The target was a DUF6514 family protein from Oscillospiraceae.

Target sequence: MNRKSGRKQRMVIYQVIEEILEISEIGSYTTFGICAYQKAGDDPKQLSHVPDVFLHREEAERFAGMCNRLELDVSHLFDVIADIL

Starting minibinder sequence: MLEELFKKSELVRSEERTYRGVDAIIEVGKFKDKEGYLAYVSLVKSEEDGFRLPRVFTKDPEGPNSYPLEENITPEQVLLQGKILLKRYKEQ

This is the structural model for those sequences.
């Protein structure tokens, strides 16, 4: 795993992951998580996944886009998400 | 499933939280016999007490609401998932 700051930031891509959850006390719902991937040749490596962050795709896509524009370090992903909850 | 998971874990983090008029305790357990954590929400002073919503993080996740265990994940980060679960409960 390469840890050079500039290259590491440019190698990480944030994306939205959709899933349908069925939880007996809550019910069935569609939700959107945030996933961070490191580009590594042909196969992206998943670095982090925070499930069930947004209920609307638009919100999730805006968040992921922001993370990409700011070149967010993956170590801060959980803290940033905690701030918007 | 909840009682079995609770018996196999040790409480490592707990936080009281109120969301939209619901008082709850968000708890994080660490499994005693394997690597992993669970987050769950216990309602306080509710007619709906007794329900607990687990979200599990292990090396080999199985079933719904279970996810792979990330390297370097902390109990604080798992606690975040409990906060999310509480929000989802009220948003129904």
């Amino acid at each position: 795993m390469n840890r050079k700051s500039g290259r590491k930031q440019r190698m990480v891509i944030y994306q939205v992951i959709e899933e349908i959850l069925e939880i007996s006390e809550i019910g069935s719902y569609t939700t959107f998580g945030i996933c961070a991937y490191q580009k590594a040749g042909d196969d992206p490596k998943q670095l982090s996944h925070v499930p069930d962050v947004f209920l609307h795709r638009e919100e999730a896509e805006r968040f992921a886009g922001m993370c990409n524009r700011l070149e967010l370090d993956v170590s801060h992903l959980f803290d940033v998400i905690a701030d918007i909850l | 499933m909840l009682e079995e998971l609770f018996k196999k874990s040790e409480l490592v983090r707990s936080e009281e939280r109120t969301y939209r008029g619901v008082d709850a305790i968000i708890e994080v357990g660490k499994f005693k016999d394997k690597e992993g954590y669970l987050a769950y929400v216990s309602l306080v002073k509710s007619e709906e007490d007794g329900f607990r919503l687990p979200r599990v993080f292990t090396k080999d996740p199985e079933g719904p609401n279970s996810y792979p265990l990330e390297e370097n994940i902390t109990p604080e980060q798992v606690l975040l998932q409990g906060k999310i679960l509480l929000k989802r409960y009220k948003e129904q």

All structures and outcomes here came from computational prediction, not from laboratory measurement.

The first mutant combined L53F and R88N, and it ranked far lower than the starting design. R88, in the binder's second helix, had formed a salt bridge with target D52, hydrogen-bonded to the backbone of D52 and V53, and rested against I26, Y29 and L55. The shorter, neutral asparagine reached only D52 and L55. On the binder's fourth strand, F53 kept leucine's contact with target I23 but lost E25 and I26. Either mutation could have been responsible, and the starting design remained the parent sequence.

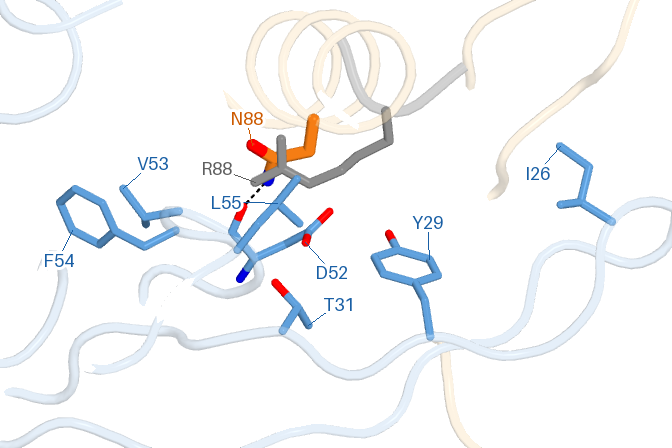
Binder mutation R88N, with the old side chain in gray, the new one in orange, and target residues including Y29, D52, V53 and L55 in blue. Throughout, dashed lines are the polar contacts of just the one model drawn; the description keeps to bonds found in a majority of the models.

With Y67E and R88S, the modelled interface deteriorated sharply. Y67, on the binder's fifth strand, had hydrogen-bonded to target E19 and lain against H49 and P51. The mutant could not be placed reliably, so its contacts were unknown. A glutamate might have been repelled by target E19, and serine was probably too short to replace the arginine.

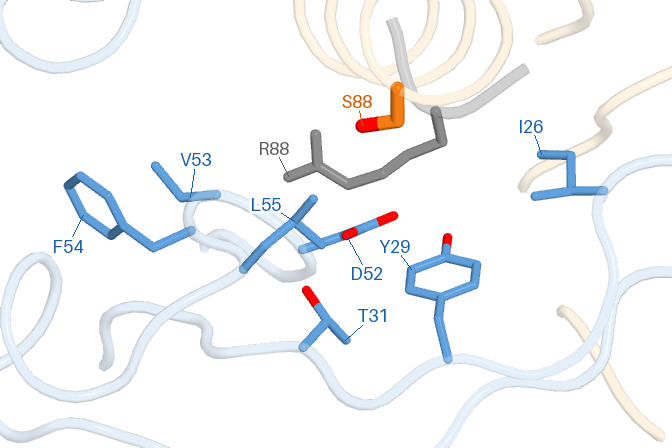
R88S, laid onto the parent's pose, near target Y29, D52, V53 and L55.

L53M with Q77E gave a poorer predicted binder. Like phenylalanine, M53 touched target I23 but not E25 or I26, while E77, in the second helix, still met target F78. Binder Y67 also exchanged target E19 and H49 for L21. The lost contacts may have mattered, as may a new charge beside an aromatic ring.

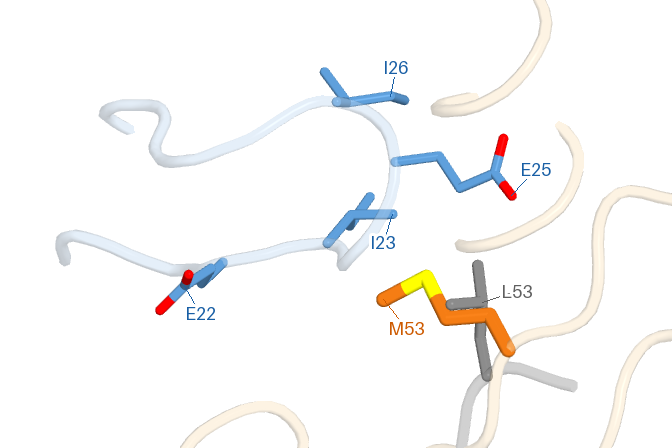
L53M beside target E22, I23, E25 and I26.

The pair R55K and E70P was predicted to weaken binding. Lysine preserved the salt bridge from the binder's fourth strand to target D52. Binder loop residue E70, however, had hydrogen-bonded to target S48 and the backbone of H49, and proline, which has no polar side chain, made no lasting contact. That suggested a cost in the loop, although the mutations were not tested separately.

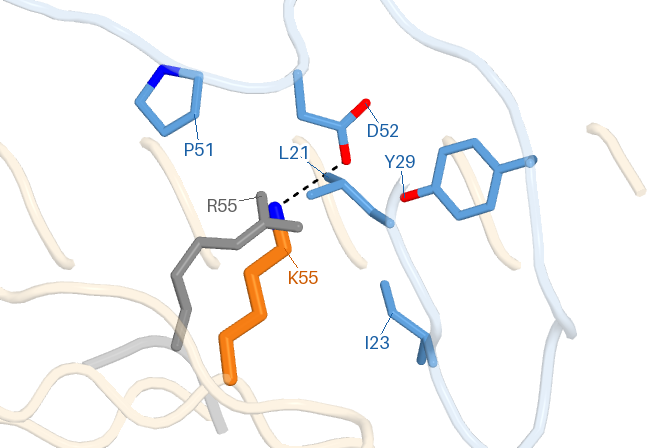
R55K with target L21, I23, Y29, P51 and D52.

K87R left the ranking essentially unchanged. In the second helix, the lysine had only grazed target L85, whereas arginine lay against it and hydrogen-bonded to its backbone. Binder R88 meanwhile lost target I26, perhaps offsetting the gain. The mutation was not kept.

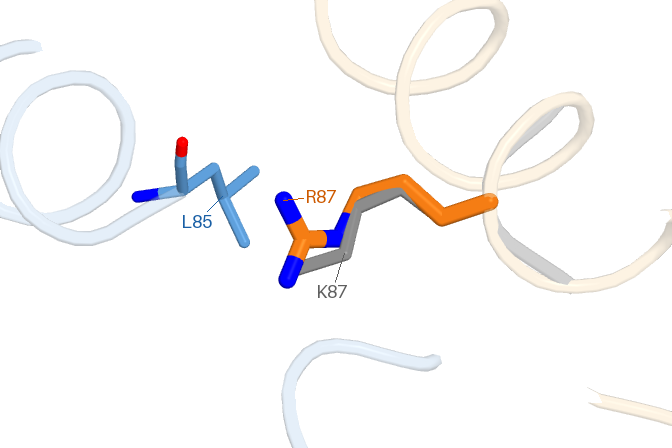
K87R beside target L85.

With R55M, the modelled interface improved. Methionine gave up the salt bridge to target D52 and made no persistent contact of its own. Elsewhere, binder loop residue P64 met target E22 and S24, and binder N65 formed a backbone-to-backbone hydrogen bond with E22, while binder L53 lost target I26 and binder Y67 lost target E19. Removing the arginine may have let the loop settle against the target's strand. Similar E22 contacts had appeared in the lower-ranked R55K and E70P mutant, though, so they were not a complete explanation. This mutant became the parent sequence.

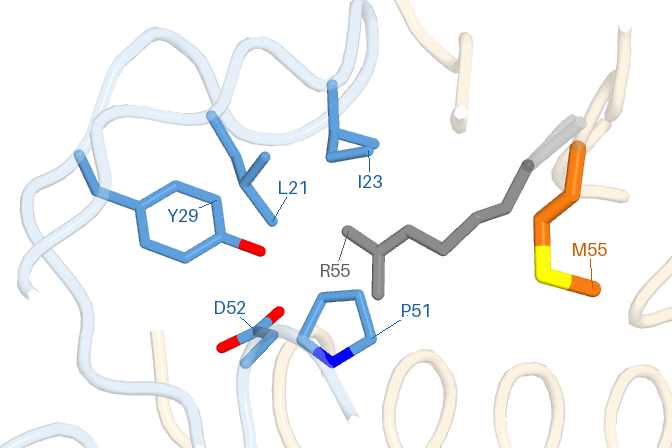
R55M with target L21, I23, Y29, P51 and D52.

Adding N65R and R88Y produced a much poorer predicted binder. Besides its backbone pairing, binder N65 had touched target I23 and hydrogen-bonded to S24 and E25. No dependable arrangement emerged for the mutant. Arginine may have been too large for that loop site, and tyrosine could not supply R88's positive charge to target D52.

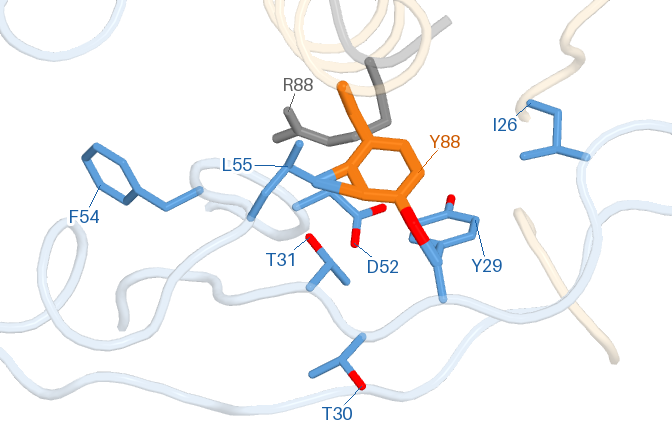
R88Y among target I26, Y29, D52 and L55.

The mutant carrying L53F and Q81E ranked far lower than the parent sequence. Binder L53 had contacted target E25, and Q81, in the second helix, had hydrogen-bonded to the backbone of target P51. The new complex was too uncertain to inspect. Glutamine can donate a hydrogen bond to a backbone carbonyl and charged glutamate cannot, which offered one explanation, but L53F may also have contributed.

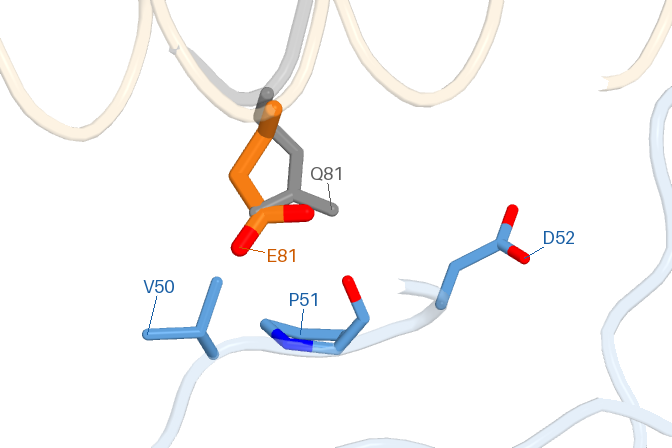
Q81E, laid onto the parent's pose, near target V50, P51 and D52.

Together, L80Q and Y89F were predicted to weaken binding greatly. Both lay in the second helix, where L80 had covered a hydrophobic patch of target F78, I81 and A82, and Y89 had touched target I26. A polar glutamine would plausibly suit that patch poorly, but without a trustworthy placement, its effect could not be separated from the loss of tyrosine's hydroxyl.

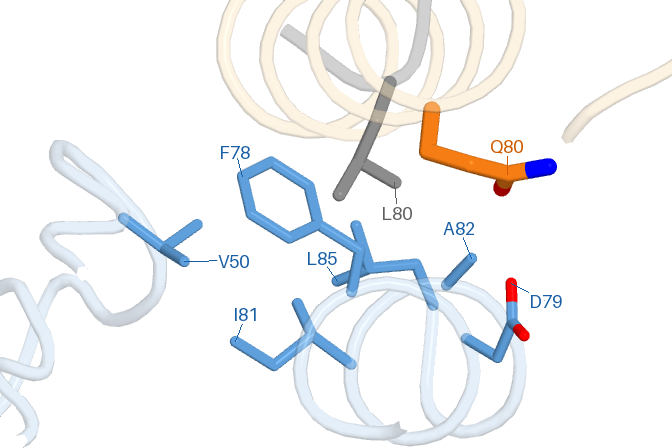
L80Q with target F78, I81, A82 and L85.

E35D made no appreciable difference to the ranking. Neither acid made a sustained contact with the target from this binder loop. Binder P64 lost target S24 at no evident cost, and the parent sequence stayed as it was.

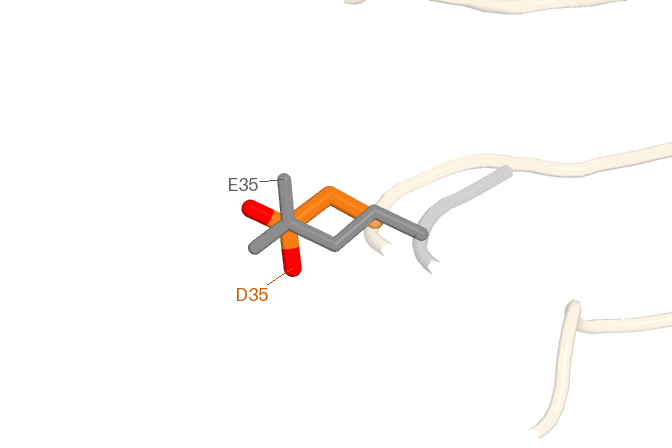
E35D, with no target residue close enough to be drawn.

The R17K mutant ranked about level with the parent sequence and was not carried forward. On the binder's first strand, arginine had merely brushed target L85. Lysine lost that marginal contact, which apparently contributed little.

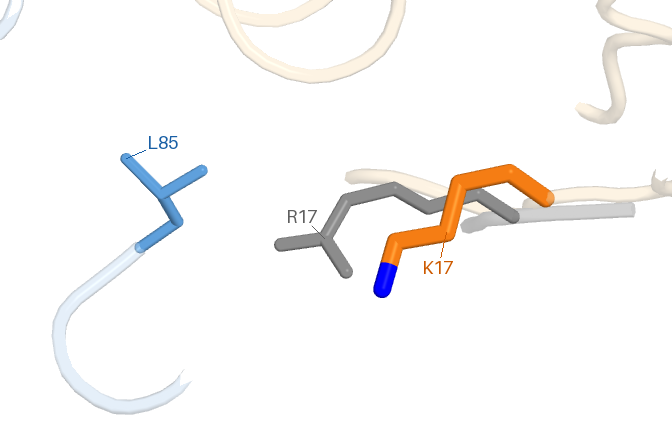
R17K near target L85.

When Q77E and R88K were combined, the modelled interface deteriorated severely. Binder Q77 had leaned on target F78, and R88 had held its network around target D52, but the mutant's position was unresolved. Lysine retains the charge while lacking arginine's branched set of hydrogen-bond donors, so charge alone may have been insufficient. Q77E, present in an earlier lower-ranked pair, could also have been responsible.

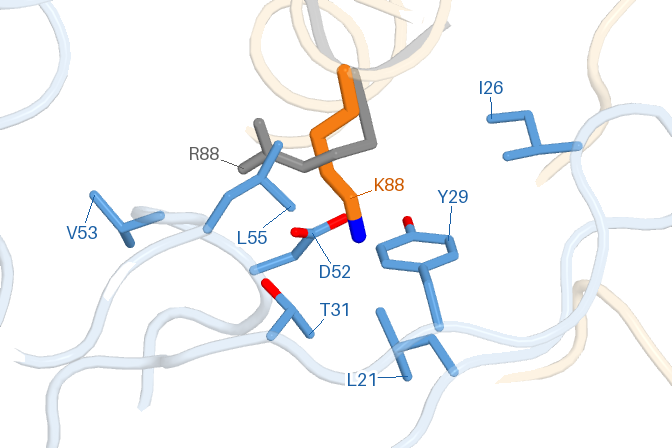
R88K, laid onto the parent's pose, near target Y29, D52, V53 and L55.

E91G alone gave a far poorer predicted binder. The glutamate, late in the second helix, had only skimmed target L55, and glycine made no stable contact. Neighbouring binder Q92 lost target I26, but the contacts did not explain so large an effect. Glycine favors flexibility and may have loosened the helical turn that carried R88.

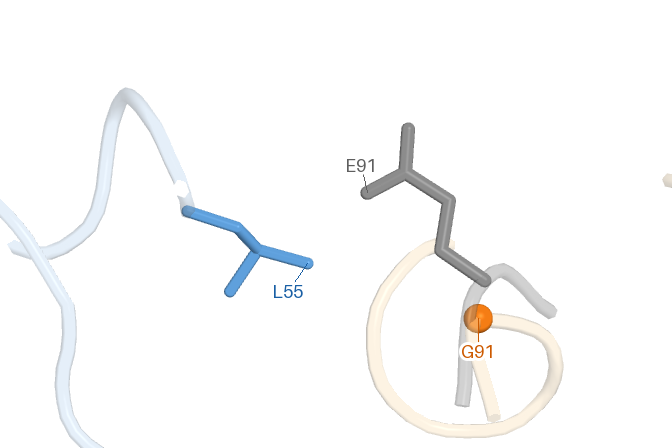
E91G near target L55.

I84V was predicted to weaken binding substantially. From the second helix, isoleucine had contacted both target D52 and L85, and with valine the binder had no reliable placement. Valine is just one carbon smaller, which suggested that the space between these target residues needed to be filled closely.

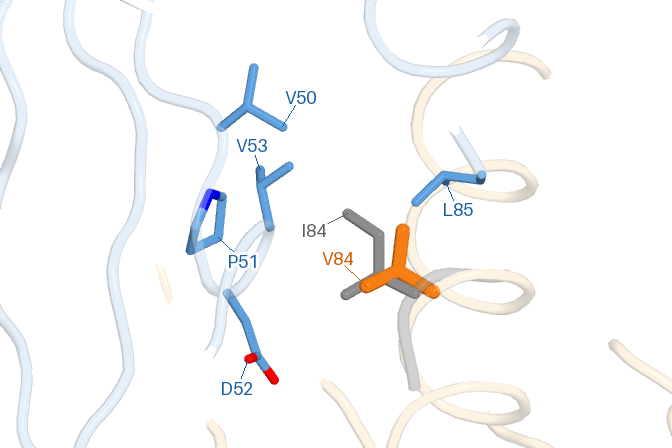
I84V among target V50, P51, D52, V53 and L85.

L53T with P64F ranked far lower. T53 replaced leucine's nonpolar contact with target E25 by hydrogen bonds and also touched S24. In the binder loop, F64 kept target E22 but lost S24, and binder Q92 lost target I26. The new hydrogen bonds evidently did not compensate for what was given up, possibly leucine's hydrophobic bulk or proline's rigidity.

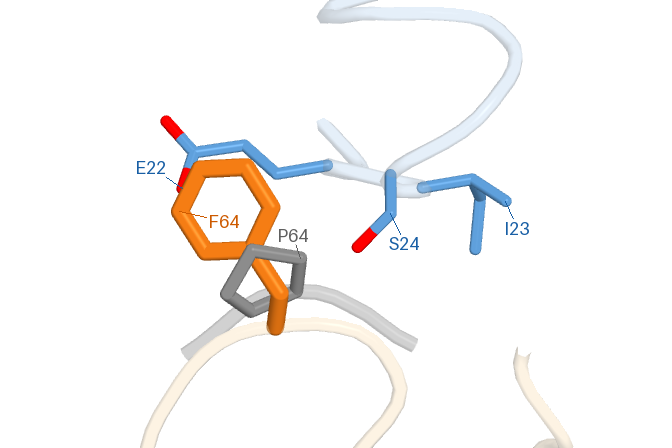
P64F beside target E22, I23 and S24.

E70D with K83T yielded a better predicted binder. In the parent sequence, E70 had hydrogen-bonded to target H49; the shorter aspartate sat against S48 and bonded to the H49 backbone. In the second helix, T83 rested on target L85, which lysine had scarcely reached. Binder Y67 and P68 also gained contact with target P51, and binder N72 bonded to the backbone of target L47, although some contact with target I23 and S24 was lost. Shorter side chains may have allowed a closer fit, but neither mutation could be credited alone. Both joined R55M in the parent sequence.

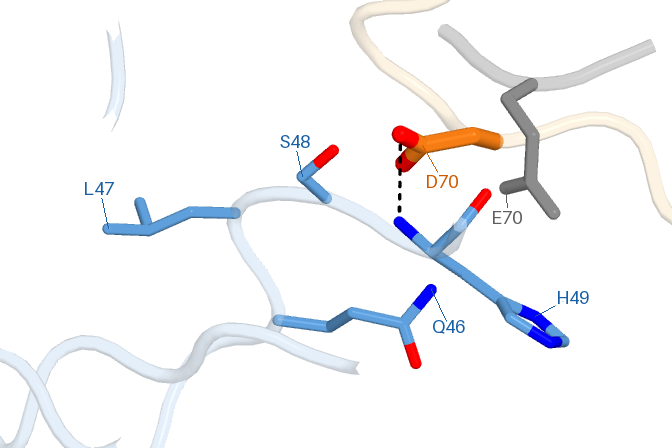
E70D alongside target Q46, L47, S48 and H49.

After D70S, predicted binding was about the same. Serine lost aspartate's contact with target S48 and its bond to the H49 backbone, retaining only a glancing touch on H49. Those interactions therefore seemed dispensable in this background. The parent sequence kept D70.

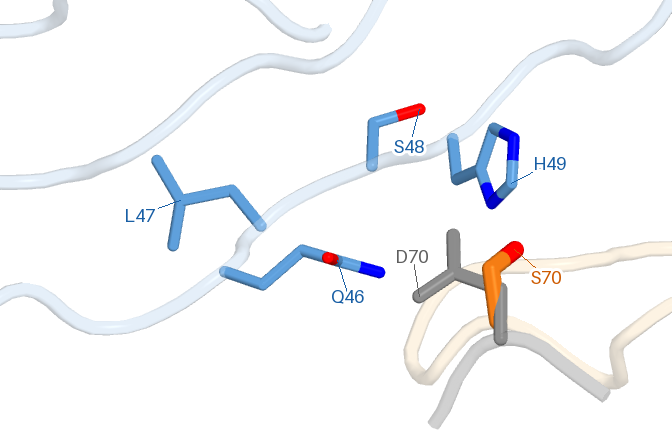
D70S alongside target Q46, L47, S48 and H49.

R88E caused the modelled interface to deteriorate drastically. It replaced the salt-bridge partner of target D52 with a like charge that could not donate hydrogen bonds to the D52 and V53 backbone, and no credible complex was obtained. As a single mutation, it directly supported the importance of R88 that the paired mutations had only suggested.

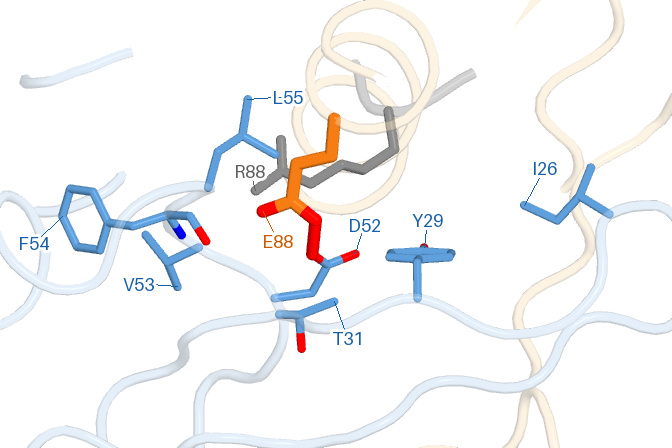
R88E among target Y29, D52, V53 and L55.

P64H ranked on a par with the parent sequence and was not adopted. Histidine touched target E22 as proline had, while binder N65 regained target I23 and binder D70 bonded to target Q46. Proline's rigidity thus appeared unnecessary here, making it an unlikely explanation for the result of L53T with P64F.

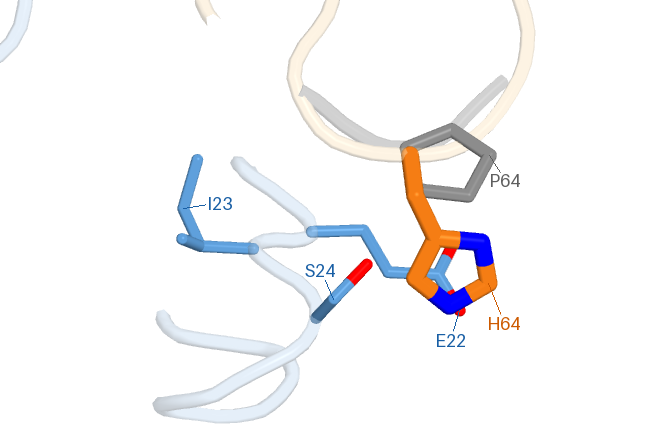
P64H beside target E22, I23 and S24.

The best design carried R55M, E70D and K83T, and it ranked far higher than the starting design.

Final sequence: MLEELFKKSELVRSEERTYRGVDAIIEVGKFKDKEGYLAYVSLVKSEEDGFRLPMVFTKDPEGPNSYPLDENITPEQVLLQGTILLKRYKEQ

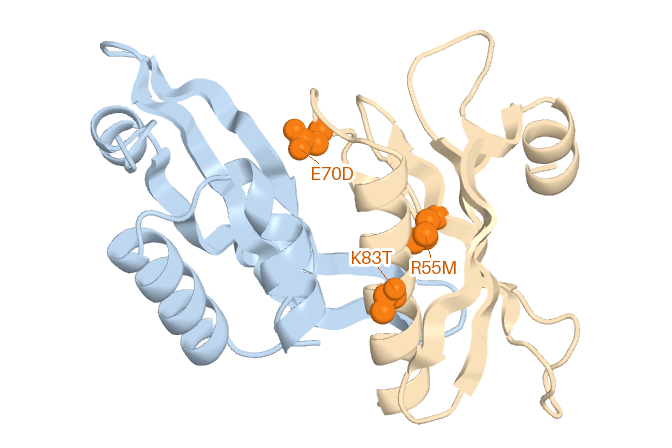
The final complex, with the target in pale blue, the binder in pale orange, and the side chains changed by R55M, E70D and K83T as orange spheres.

Overall, the predictions favored a binder anchored by its second helix. They preferred arginine at binder position 88, able both to pair with target D52 and to hydrogen-bond to the nearby backbone, and isoleucine over valine at 84, between target D52 and L85. With less certainty, because the evidence came from paired mutations, they favored a hydrophobic L80 on target F78, I81 and A82, neutral glutamines at binder positions 77 and 81, and leucine at 53.

Around that anchor, the favored design paired the backbone of binder N65 with target E22 and laid binder Y67 against target I23 and P51. Methionine was preferred to a salt-bridging arginine at binder position 55, and the shorter D70 and T83 were preferred as a pair. Serine at 70, histidine at 64 and conservative changes at 17, 35 and 87 were tolerated. The predictions argued against replacing R88, shrinking I84 or putting glycine at 91, and more tentatively against introducing acids at binder positions 67, 77 and 81.